# Tuning a minibinder against a lasso peptide biosynthesis B2 protein

Target, the lasso peptide biosynthesis B2 protein from Caldilineae: MRLLIPEINKRRHSLAARFETLPLPDFLAELTPPEPDLATVNPDALRNLIDAVAQLDWRSPFGICLRRALLRYHFLRRAGLELSIVFGVRFRQIHEPTGIAGHAWNTLDGQPYCEREEDYLGFTVMYEWPEPEGRGGEPEGSRRPDEPLR

Starting binder, 86 residues: NNEEELLKKEQREVVDSMSEEQIKKFFSLLWNYLIGRRNPPSEEEIDKLTKYVMEELGFDPDDPEVFKGFREYVKEFIKMDKGFDQ

Here is the predicted structure of the unmutated complex.
């Protein structure tokens, strides 16, 4: 388990540059592992390690929640969990400096994964990756009525 | 300082004037505009995006107080897209 720390740190260091240079879907596709090559690793122990690495006093252009969500997404999928990542936004409260707050978290089987309710409640979900499966994977109403059936 | 306080008031008036449905649409329009972009929008693109969003929500894009408030939230959203904080 602790032998993964160097690899987790290496991934953490590359996230910001790739995030800023790629469109978000391309970045998330690049972040998606092809195989669950850590399937023998305990997912709960791996999550605890990822969370600890994400919370280190470390200079990053990301906030802690985005680092955690991205690292959980990558490494826990390698451990065999079919995690998604969700991006949400809200206005800051009237007592706070004006602005917009963002939050990123993970879901598993459509439910927040190891997230405190107070951390995601009140956010408007703007984006989910991978995109939820629709009916047969084709957007409804995208076909023109006169399009050939061939 | 007084200009900053006026701008904060204009921003708060924008939020107070929107229904929850309008707020969701505001964020959805901005997200759809920004997803897939490589570069941040220019100041001119921000102005056009702000007016477009105002029109879609039913606000007068030529109202200067409302425009200033919306424009500041559009800029905050763009900055937030680079990093989410807790």
């Amino acid at each position: 388990m602790r032998l993964l720390i160097p690899e987790i740190n290496k991934r953490r260091h590359s996230l910001a540059a790739r995030f800023e240079t790629l469109p978000l879907p391309d970045f998330l596709a690049e972040l998606t592992p092809p195989e669950p090559d850590l399937a023998t690793v305990n997912p709960d122990a791996l999550r605890n390690l990822i969370d600890a690495v994400a919370q280190l006093d470390w200079r990053s252009p990301f906030g802690i929640c985005l680092r955690r969500a991205l690292l959980r997404y990558h490494f826990l999928r390698r451990a065999g969990l079919e995690l998604s990542i969700v991006f949400g936004v809200r206005f800051r409260q009237i007592h706070e400096p004006t602005g917009i707050a963002g939050h990123a978290w993970n879901t598993l089987d459509g439910q927040p994964y190891c997230e405190r309710e107070e951390d995601y409640l009140g956010f408007t979900v703007m984006y989910e990756w991978p995109e939820p499966e629709g009916r047969g994977g084709e957007p409804e109403g995208s076909r023109r009525p006169d399009e050939p059936l061939r | 300082n007084n200009e900053e306080e006026l701008l904060k008031k204009e921003q708060r008036e924008v939020v107070d004037s929107m229904s929850e449905e309008q707020i969701k649409k505001f964020f959805s329009l901005l997200w759809n505009y920004l997803i897939g972009r490589r570069n941040p929008p220019s100041e001119e693109e921000i102005d056009k995006l702000t007016k477009y969003v105002m029109e879609e929500l039913g606000f007068d894009p030529d109202d200067p107080e409302v425009f200033k408030g919306f424009r500041e939230y559009v800029k905050e959203f763009i900055k937030m897209d680079k990093g989410f904080d807790q």

The site centres on the target's strand residues Val89, Phe91 and Ile100, which meet binder helices 1, 2 and 4. Binder Trp31 covers a hydrophobic patch around target Met126 and Tyr127, while binder Phe84 reaches target Gly63, Leu66 and His103.

Nothing here has been assayed; all structures and binding effects are computed predictions. Each mutant is built from and compared with the incumbent, the best design so far.

## F27Y+Y33E

Suppose F27Y+Y33E were present. Would the design become a poorer binder?

Result: Yes, a far poorer one is predicted. Binder Phe27, in helix 2, lies against target Val89, Arg90, Phe91, Ile100 and Met126, whereas binder Tyr33 has no stable target contact. The mutant cannot be placed reliably, so the cost could lie in burying a hydroxyl, disturbing the binder's fold with glutamate, or both.

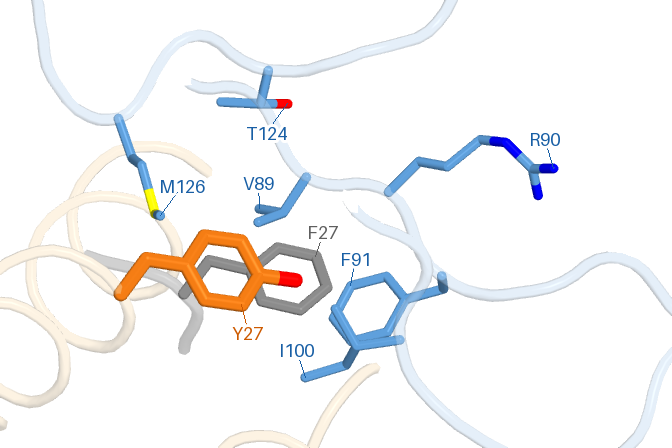
F27Y, with the old side chain gray, the new one orange, and target residues including Val89, Phe91 and Ile100 blue. Here and below, any dashes link polar atoms that lie close in one sampled model; the text follows the consensus of the predictions, so the two can differ.

## I35Q+G36F+Y73R

Briefly, what does I35Q+G36F+Y73R do to binding?

Result: It severely impairs predicted binding, leaving the complex uncertain. In the incumbent, loop residue Ile35 meets target Pro25 and Tyr127, and Tyr73 in helix 4 covers target Phe91, Gly99 and Ile100. Polar replacements may suit these surfaces poorly, and losing binder Gly36 may strain the loop.

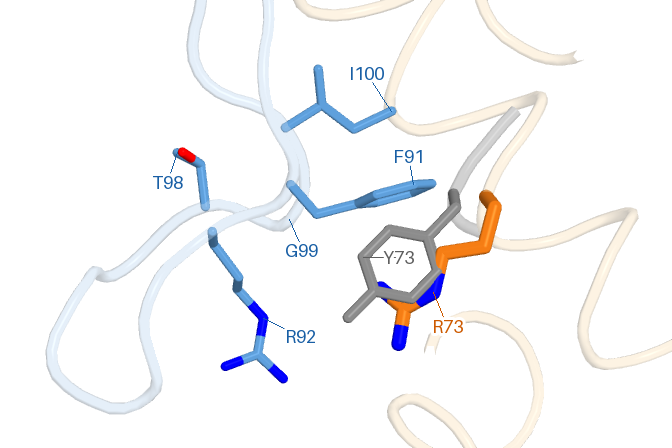
Y73R beside target Phe91, Gly99 and Ile100.

## F26Y+I35V+R38L

How would binding shift if the binder took on F26Y+I35V+R38L?

Result: It is expected to weaken. Binder Tyr26 retains the contact with target Phe91, but the shorter Val35 keeps target Pro25 while losing Tyr127. Binder Leu38 trades arginine's hydrogen bond to the target Thr21 backbone for packing against Leu22 and Pro23. Either loss could contribute.

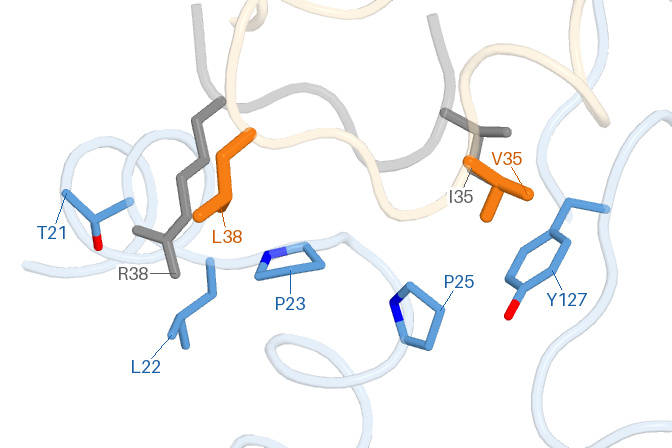
I35V+R38L near target Thr21, Pro23, Pro25 and Tyr127.

## W31F+E45Q

Is W31F+E45Q a gain-of-affinity pair?

Result: No, predicted affinity is about unchanged, and the incumbent stays. In helix 2, the smaller Phe31 loses target Phe87 but still covers Leu24, Met126 and Tyr127, suggesting that one ring can suffice. Binder Gln45, in helix 3, only grazes target Arg150.

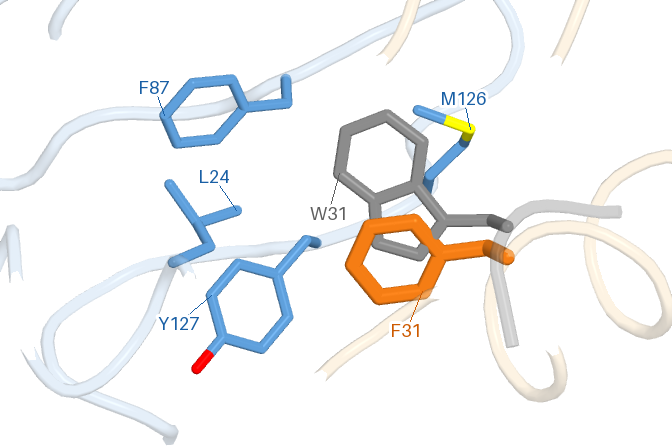
W31F among target Leu24, Phe87, Met126 and Tyr127.

## Q11R+K24G+Q86A

If the incumbent acquired Q11R+K24G+Q86A, which direction would binding move?

Result: Downward, by prediction. Binder Arg11 keeps the contact with target Thr98, and binder position 86 has no lasting partner before or after. Glycine at 24 gives up most of lysine's packing against target Thr124 and may loosen helix 2. A new hydrogen bond from binder Arg37 to the target Pro145 backbone does not appear to compensate.

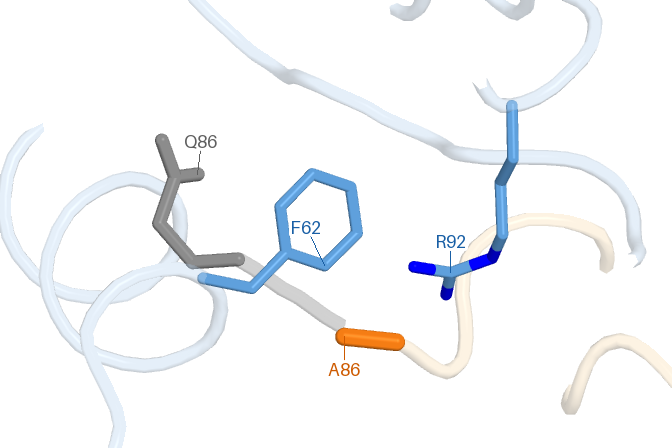
Q86A near target Phe62 and Arg92, with the old binder laid onto the new pose.

## F27M+R38I+F84N

Can you tell whether F27M+R38I+F84N improves or worsens binding?

Result: It greatly worsens modelled binding, and no dependable arrangement emerges. The binder loses the ring facing target Val89 and Phe91, the ring facing target Leu66, Gly102 and His103, and the arginine bonded to target Thr21. Removing aromatic surface from two patches at once may be too costly.

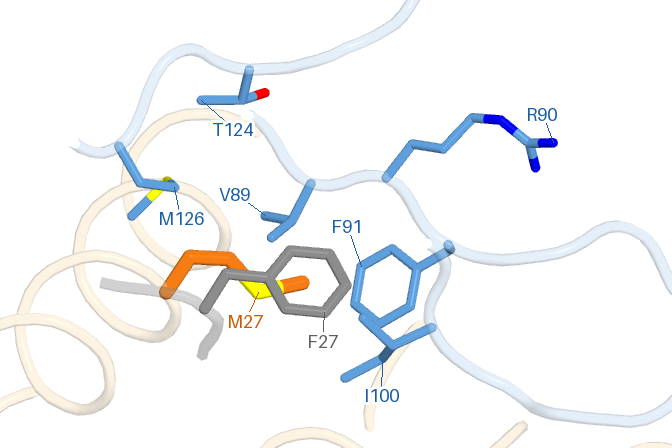
F27M beside target Val89, Phe91 and Met126.

## F27L+V66T+F84W

Suppose the binder carried F27L+V66T+F84W. Would it bind more poorly?

Result: Yes, much more poorly in the prediction. Leucine replaces the flat ring against target Phe91, tryptophan enlarges the one against target Leu66, and binder Val66, with no regular target contact in helix 4, turns polar. Without a trustworthy complex, contacts cannot identify the cause.

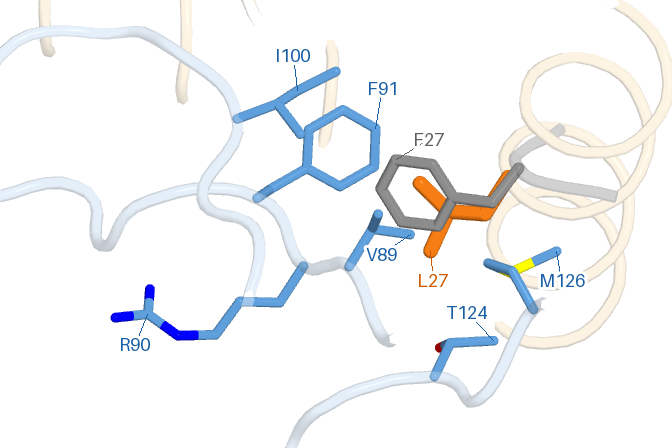
F27L laid onto the earlier design's pose, near target Val89, Phe91 and Ile100.

## I23W+D85Y

In short, how does I23W+D85Y affect binding?

Result: It sharply impairs computed binding. Binder Ile23, in helix 2, rests on target Phe91, while Asp85 in the binder's tail brushes target Gly63. Both replacements are much bulkier, so crowding is plausible, but the mutant's placement is too uncertain to show it.

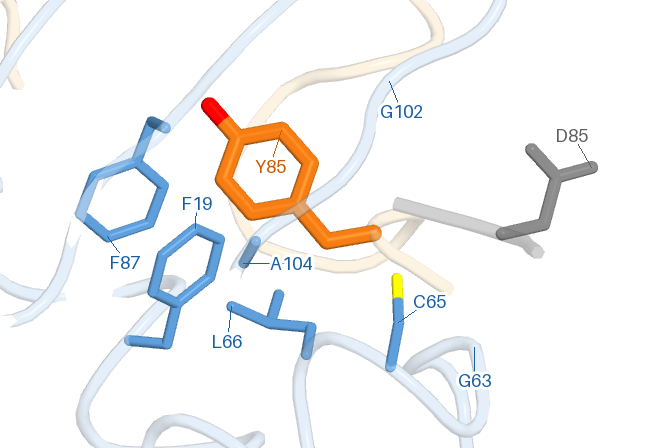
D85Y laid onto the earlier design's pose, near target Phe19, Gly63 and Leu66.

## F26L+F27Y+I35F

How would binding respond to F26L+F27Y+I35F?

Result: It is predicted to weaken greatly. Both helix 2 rings that meet target Phe91 change, and a larger loop residue replaces the isoleucine against target Pro25 and Tyr127. No convincing complex results; shape may matter here as well as hydrophobicity.

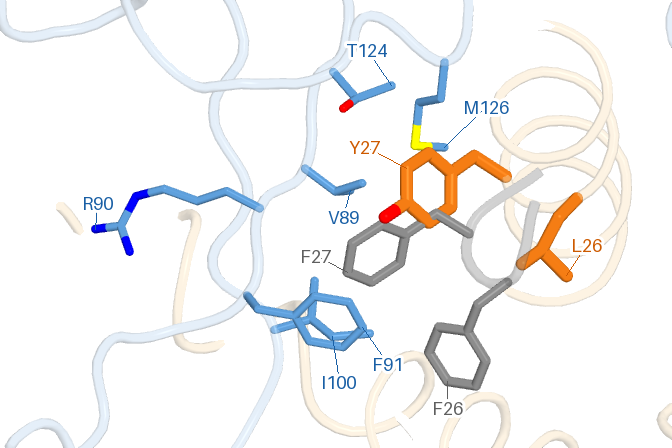
F26L+F27Y around target Val89, Phe91 and Ile100.

## V15Q+F27M

Does V15Q+F27M bring a gain in affinity?

Result: No, it reduces predicted affinity. Gln15, in helix 1, stays on target Phe91 and adds a hydrogen bond to the target Arg92 backbone; binder Glu76 gains one to the target Ile100 backbone. However, binder Met27 loses target Ile100, and binder Lys24 leaves target Thr124. The new bonds seemingly fail to repay the altered packing.

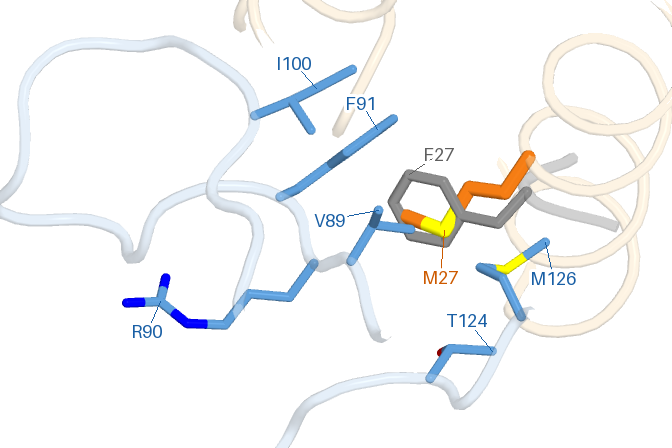
F27M with target Phe91, Ile100 and Thr124.

## I23K+F84W+D85N

Were the incumbent to acquire I23K+F84W+D85N, which way would binding move?

Result: Upward, by prediction, and this mutant replaces the starting design as incumbent. Binder Trp84 keeps target Leu66 and Gly102 and adds Phe19 and Phe87, giving up His103 and the backbone hydrogen bond with Gly63. Its larger ring may fill this hydrophobic patch better, though the credit cannot be separated. Binder Lys23 still meets target Phe91, presumably through its carbon chain, and binder Asn85 skims target Phe62.

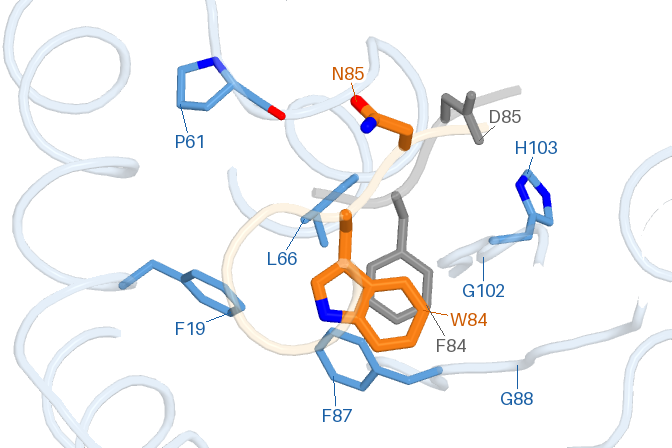
F84W+D85N among target Phe19, Leu66, Phe87 and Gly102.

## K8E+N39E+M80L

Does K8E+N39E+M80L improve or worsen binding?

Result: Neither; it is modelled as neutral and is not kept. Leu80, in helix 4, holds target Val89 and Gly102 but loses Ile100, while binder Glu76 regains target Gly99. The new binder glutamates at 8 and 39 have little or no target contact, which may explain their tolerance.

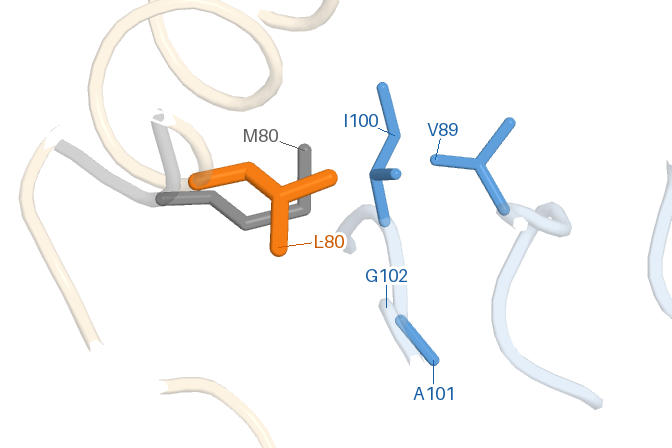
M80L beside target Val89, Ile100 and Gly102.

## F27Y+R38P+Y73F

Suppose F27Y+R38P+Y73F were introduced. Would the binder be poorer?

Result: Yes, it is predicted to be poorer. Binder Tyr27 hydrogen-bonds to the target Phe91 backbone and exchanges target Ile100 for Thr124. Binder Pro38 loses arginine's contact with target Pro23, while binder Phe73 adds target Thr98. Binder Arg12 also comes near target Arg92, a possible source of repulsion.

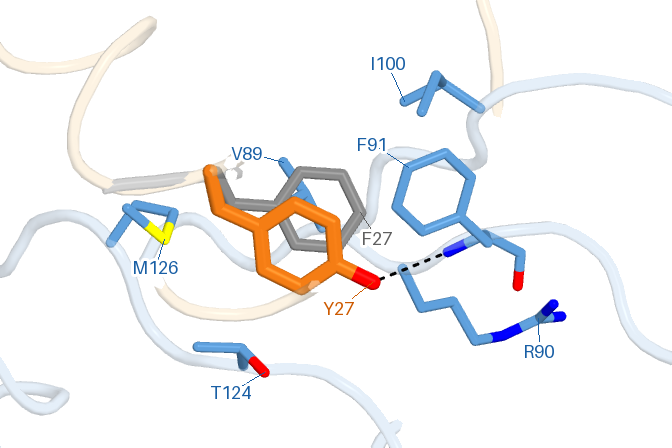
F27Y near target Phe91, Ile100 and Thr124.

## M18K+F26Y+E76A

Briefly, what is the effect of M18K+F26Y+E76A?

Result: Predicted binding is badly impaired, with no reliable placement. Binder Met18, in a loop, and Phe26 both lie against target Phe91, where added polarity at these positions may be unwelcome. Alanine also removes the side chain through which the incumbent's Glu76 hydrogen-bonds to the target Ile100 backbone.

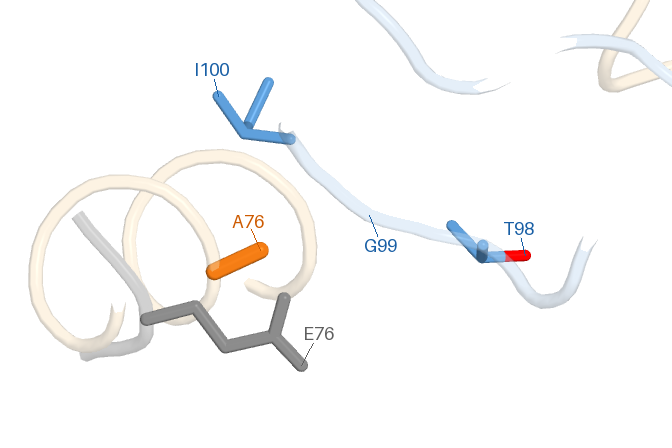
E76A beside target Thr98, Gly99 and Ile100.

## R38P+G83S

How would binding shift with R38P+G83S?

Result: It is expected to strengthen, and both substitutions are carried forward. At the end of helix 4, Gly83 only brushes target Pro61 and Phe62, whereas Ser83 forms a backbone-to-backbone hydrogen bond with target Gly63. Serine may therefore act by positioning the main chain. Binder Trp84 exchanges target Phe19 for Gly88, and binder Met80 loses target Ile100. Pro38 leaves target Pro23 for glancing contacts nearby and may stiffen its binder loop. Neither substitution is tested alone.

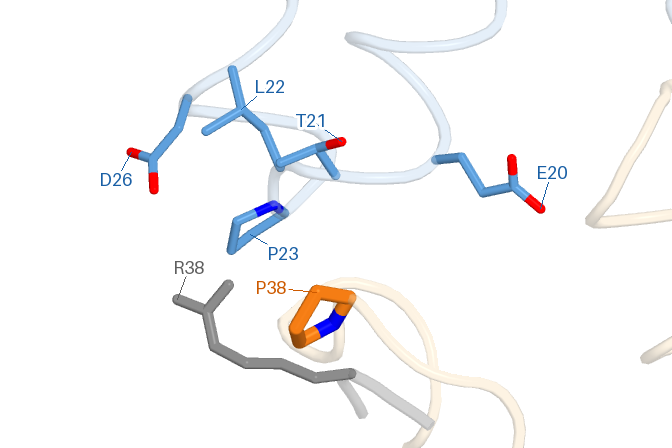
R38P near target Glu20, Thr21, Leu22 and Pro23.

## W31F+N32M+R37I

Is W31F+N32M+R37I a gain-of-affinity combination?

Result: No, computed affinity falls steeply. Binder Phe31 keeps all of tryptophan's partners, and binder Met32 and Ile37 make only light contacts, including target Pro145. The distant bond between binder Ser83 and target Gly63 disappears, but the local contacts do not explain so large a drop.

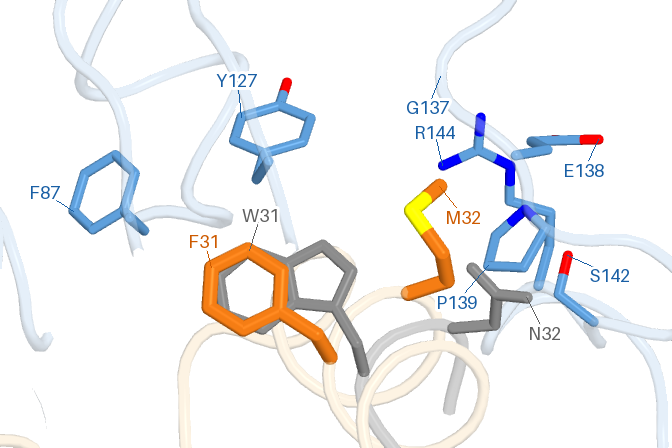
W31F+N32M with target Phe87, Tyr127, Ser142 and Arg144.

## F27Y+K48R

If the incumbent took on F27Y+K48R, where would binding go?

Result: Downward, according to the prediction. Binder Tyr27 again bonds to the target Phe91 backbone and swaps target Ile100 for Thr124. Binder Met80 picks up target Ile100 but loses Val89, and binder Gln86 bonds to target His103. Position 48, in helix 3, stays off the interface, so repacking around the tyrosine is a plausible cost.

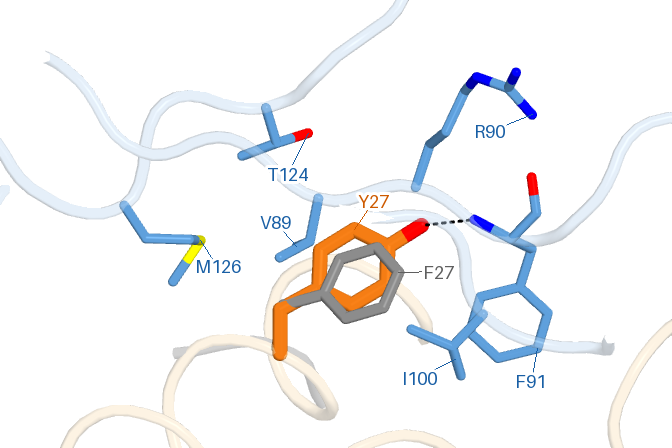
F27Y beside target Val89, Phe91 and Ile100.

## F27Y+E76D+K82R

Can you tell whether F27Y+E76D+K82R helps or harms binding?

Result: It improves predicted binding and becomes the incumbent. Binder Tyr27 makes the same bond to the target Phe91 backbone and again leaves target Ile100. Now the shorter binder Asp76 adds target Ile100 to its Gly99 contact, and binder Met80 reaches Ile100 without losing Val89. Helix 4 may thus cover what tyrosine vacates, although no substitution is isolated. Binder Arg82 only grazes target Phe19 and Glu20. The gain comes despite binder Trp31 losing target Phe87 and binder Ile35 losing target Pro25.

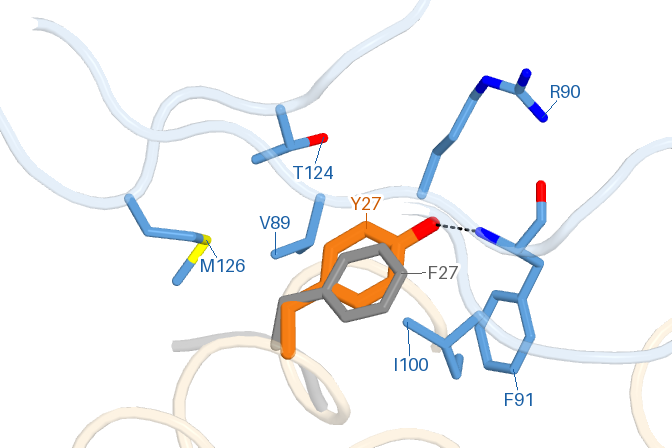
F27Y among target Val89, Phe91, Thr124 and Met126.

## The best design

The best design carries I23K+F27Y+R38P+E76D+K82R+G83S+F84W+D85N. Its interface is confidently modelled, and it is predicted to bind far better than the start.

Final sequence: NNEEELLKKEQREVVDSMSEEQKKKFYSLLWNYLIGRPNPPSEEEIDKLTKYVMEELGFDPDDPEVFKGFREYVKDFIKMDRSWNQ

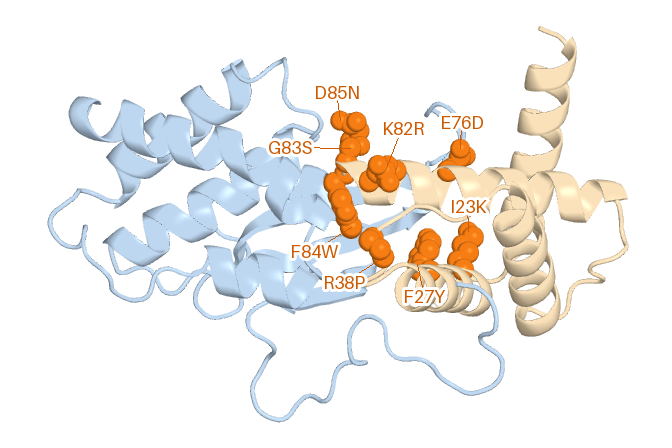
The final complex, with the target pale blue, the binder pale orange and side chains that differ from the start as orange spheres.

## What this target wants

The predictions favor a largely nonpolar collar around target Phe91, supplied by binder Val15, Met18, Phe26, Tyr73 and probably the carbon chain of Lys23. They favor an aromatic ring at binder position 27, with binder Phe77 and Met80 covering target Val89 and Ile100. Tyrosine at 27 comes out ahead only alongside E76D+K82R, so its hydrogen bond alone appears insufficient.

On the flanks, the favored binder has an aromatic residue at 31 against target Leu24, Met126 and Tyr127, a tryptophan at 84 against target Leu66 and Phe87, and a backbone able to pair with target Gly63.

The predictions discourage combinations that remove the ring at binder position 27, add bulk at 23 and 85, or put positive charge at 18 or 73. These cautions come from grouped substitutions, and context matters: F27Y, R38P and F84W each appear in both predicted gains and predicted losses.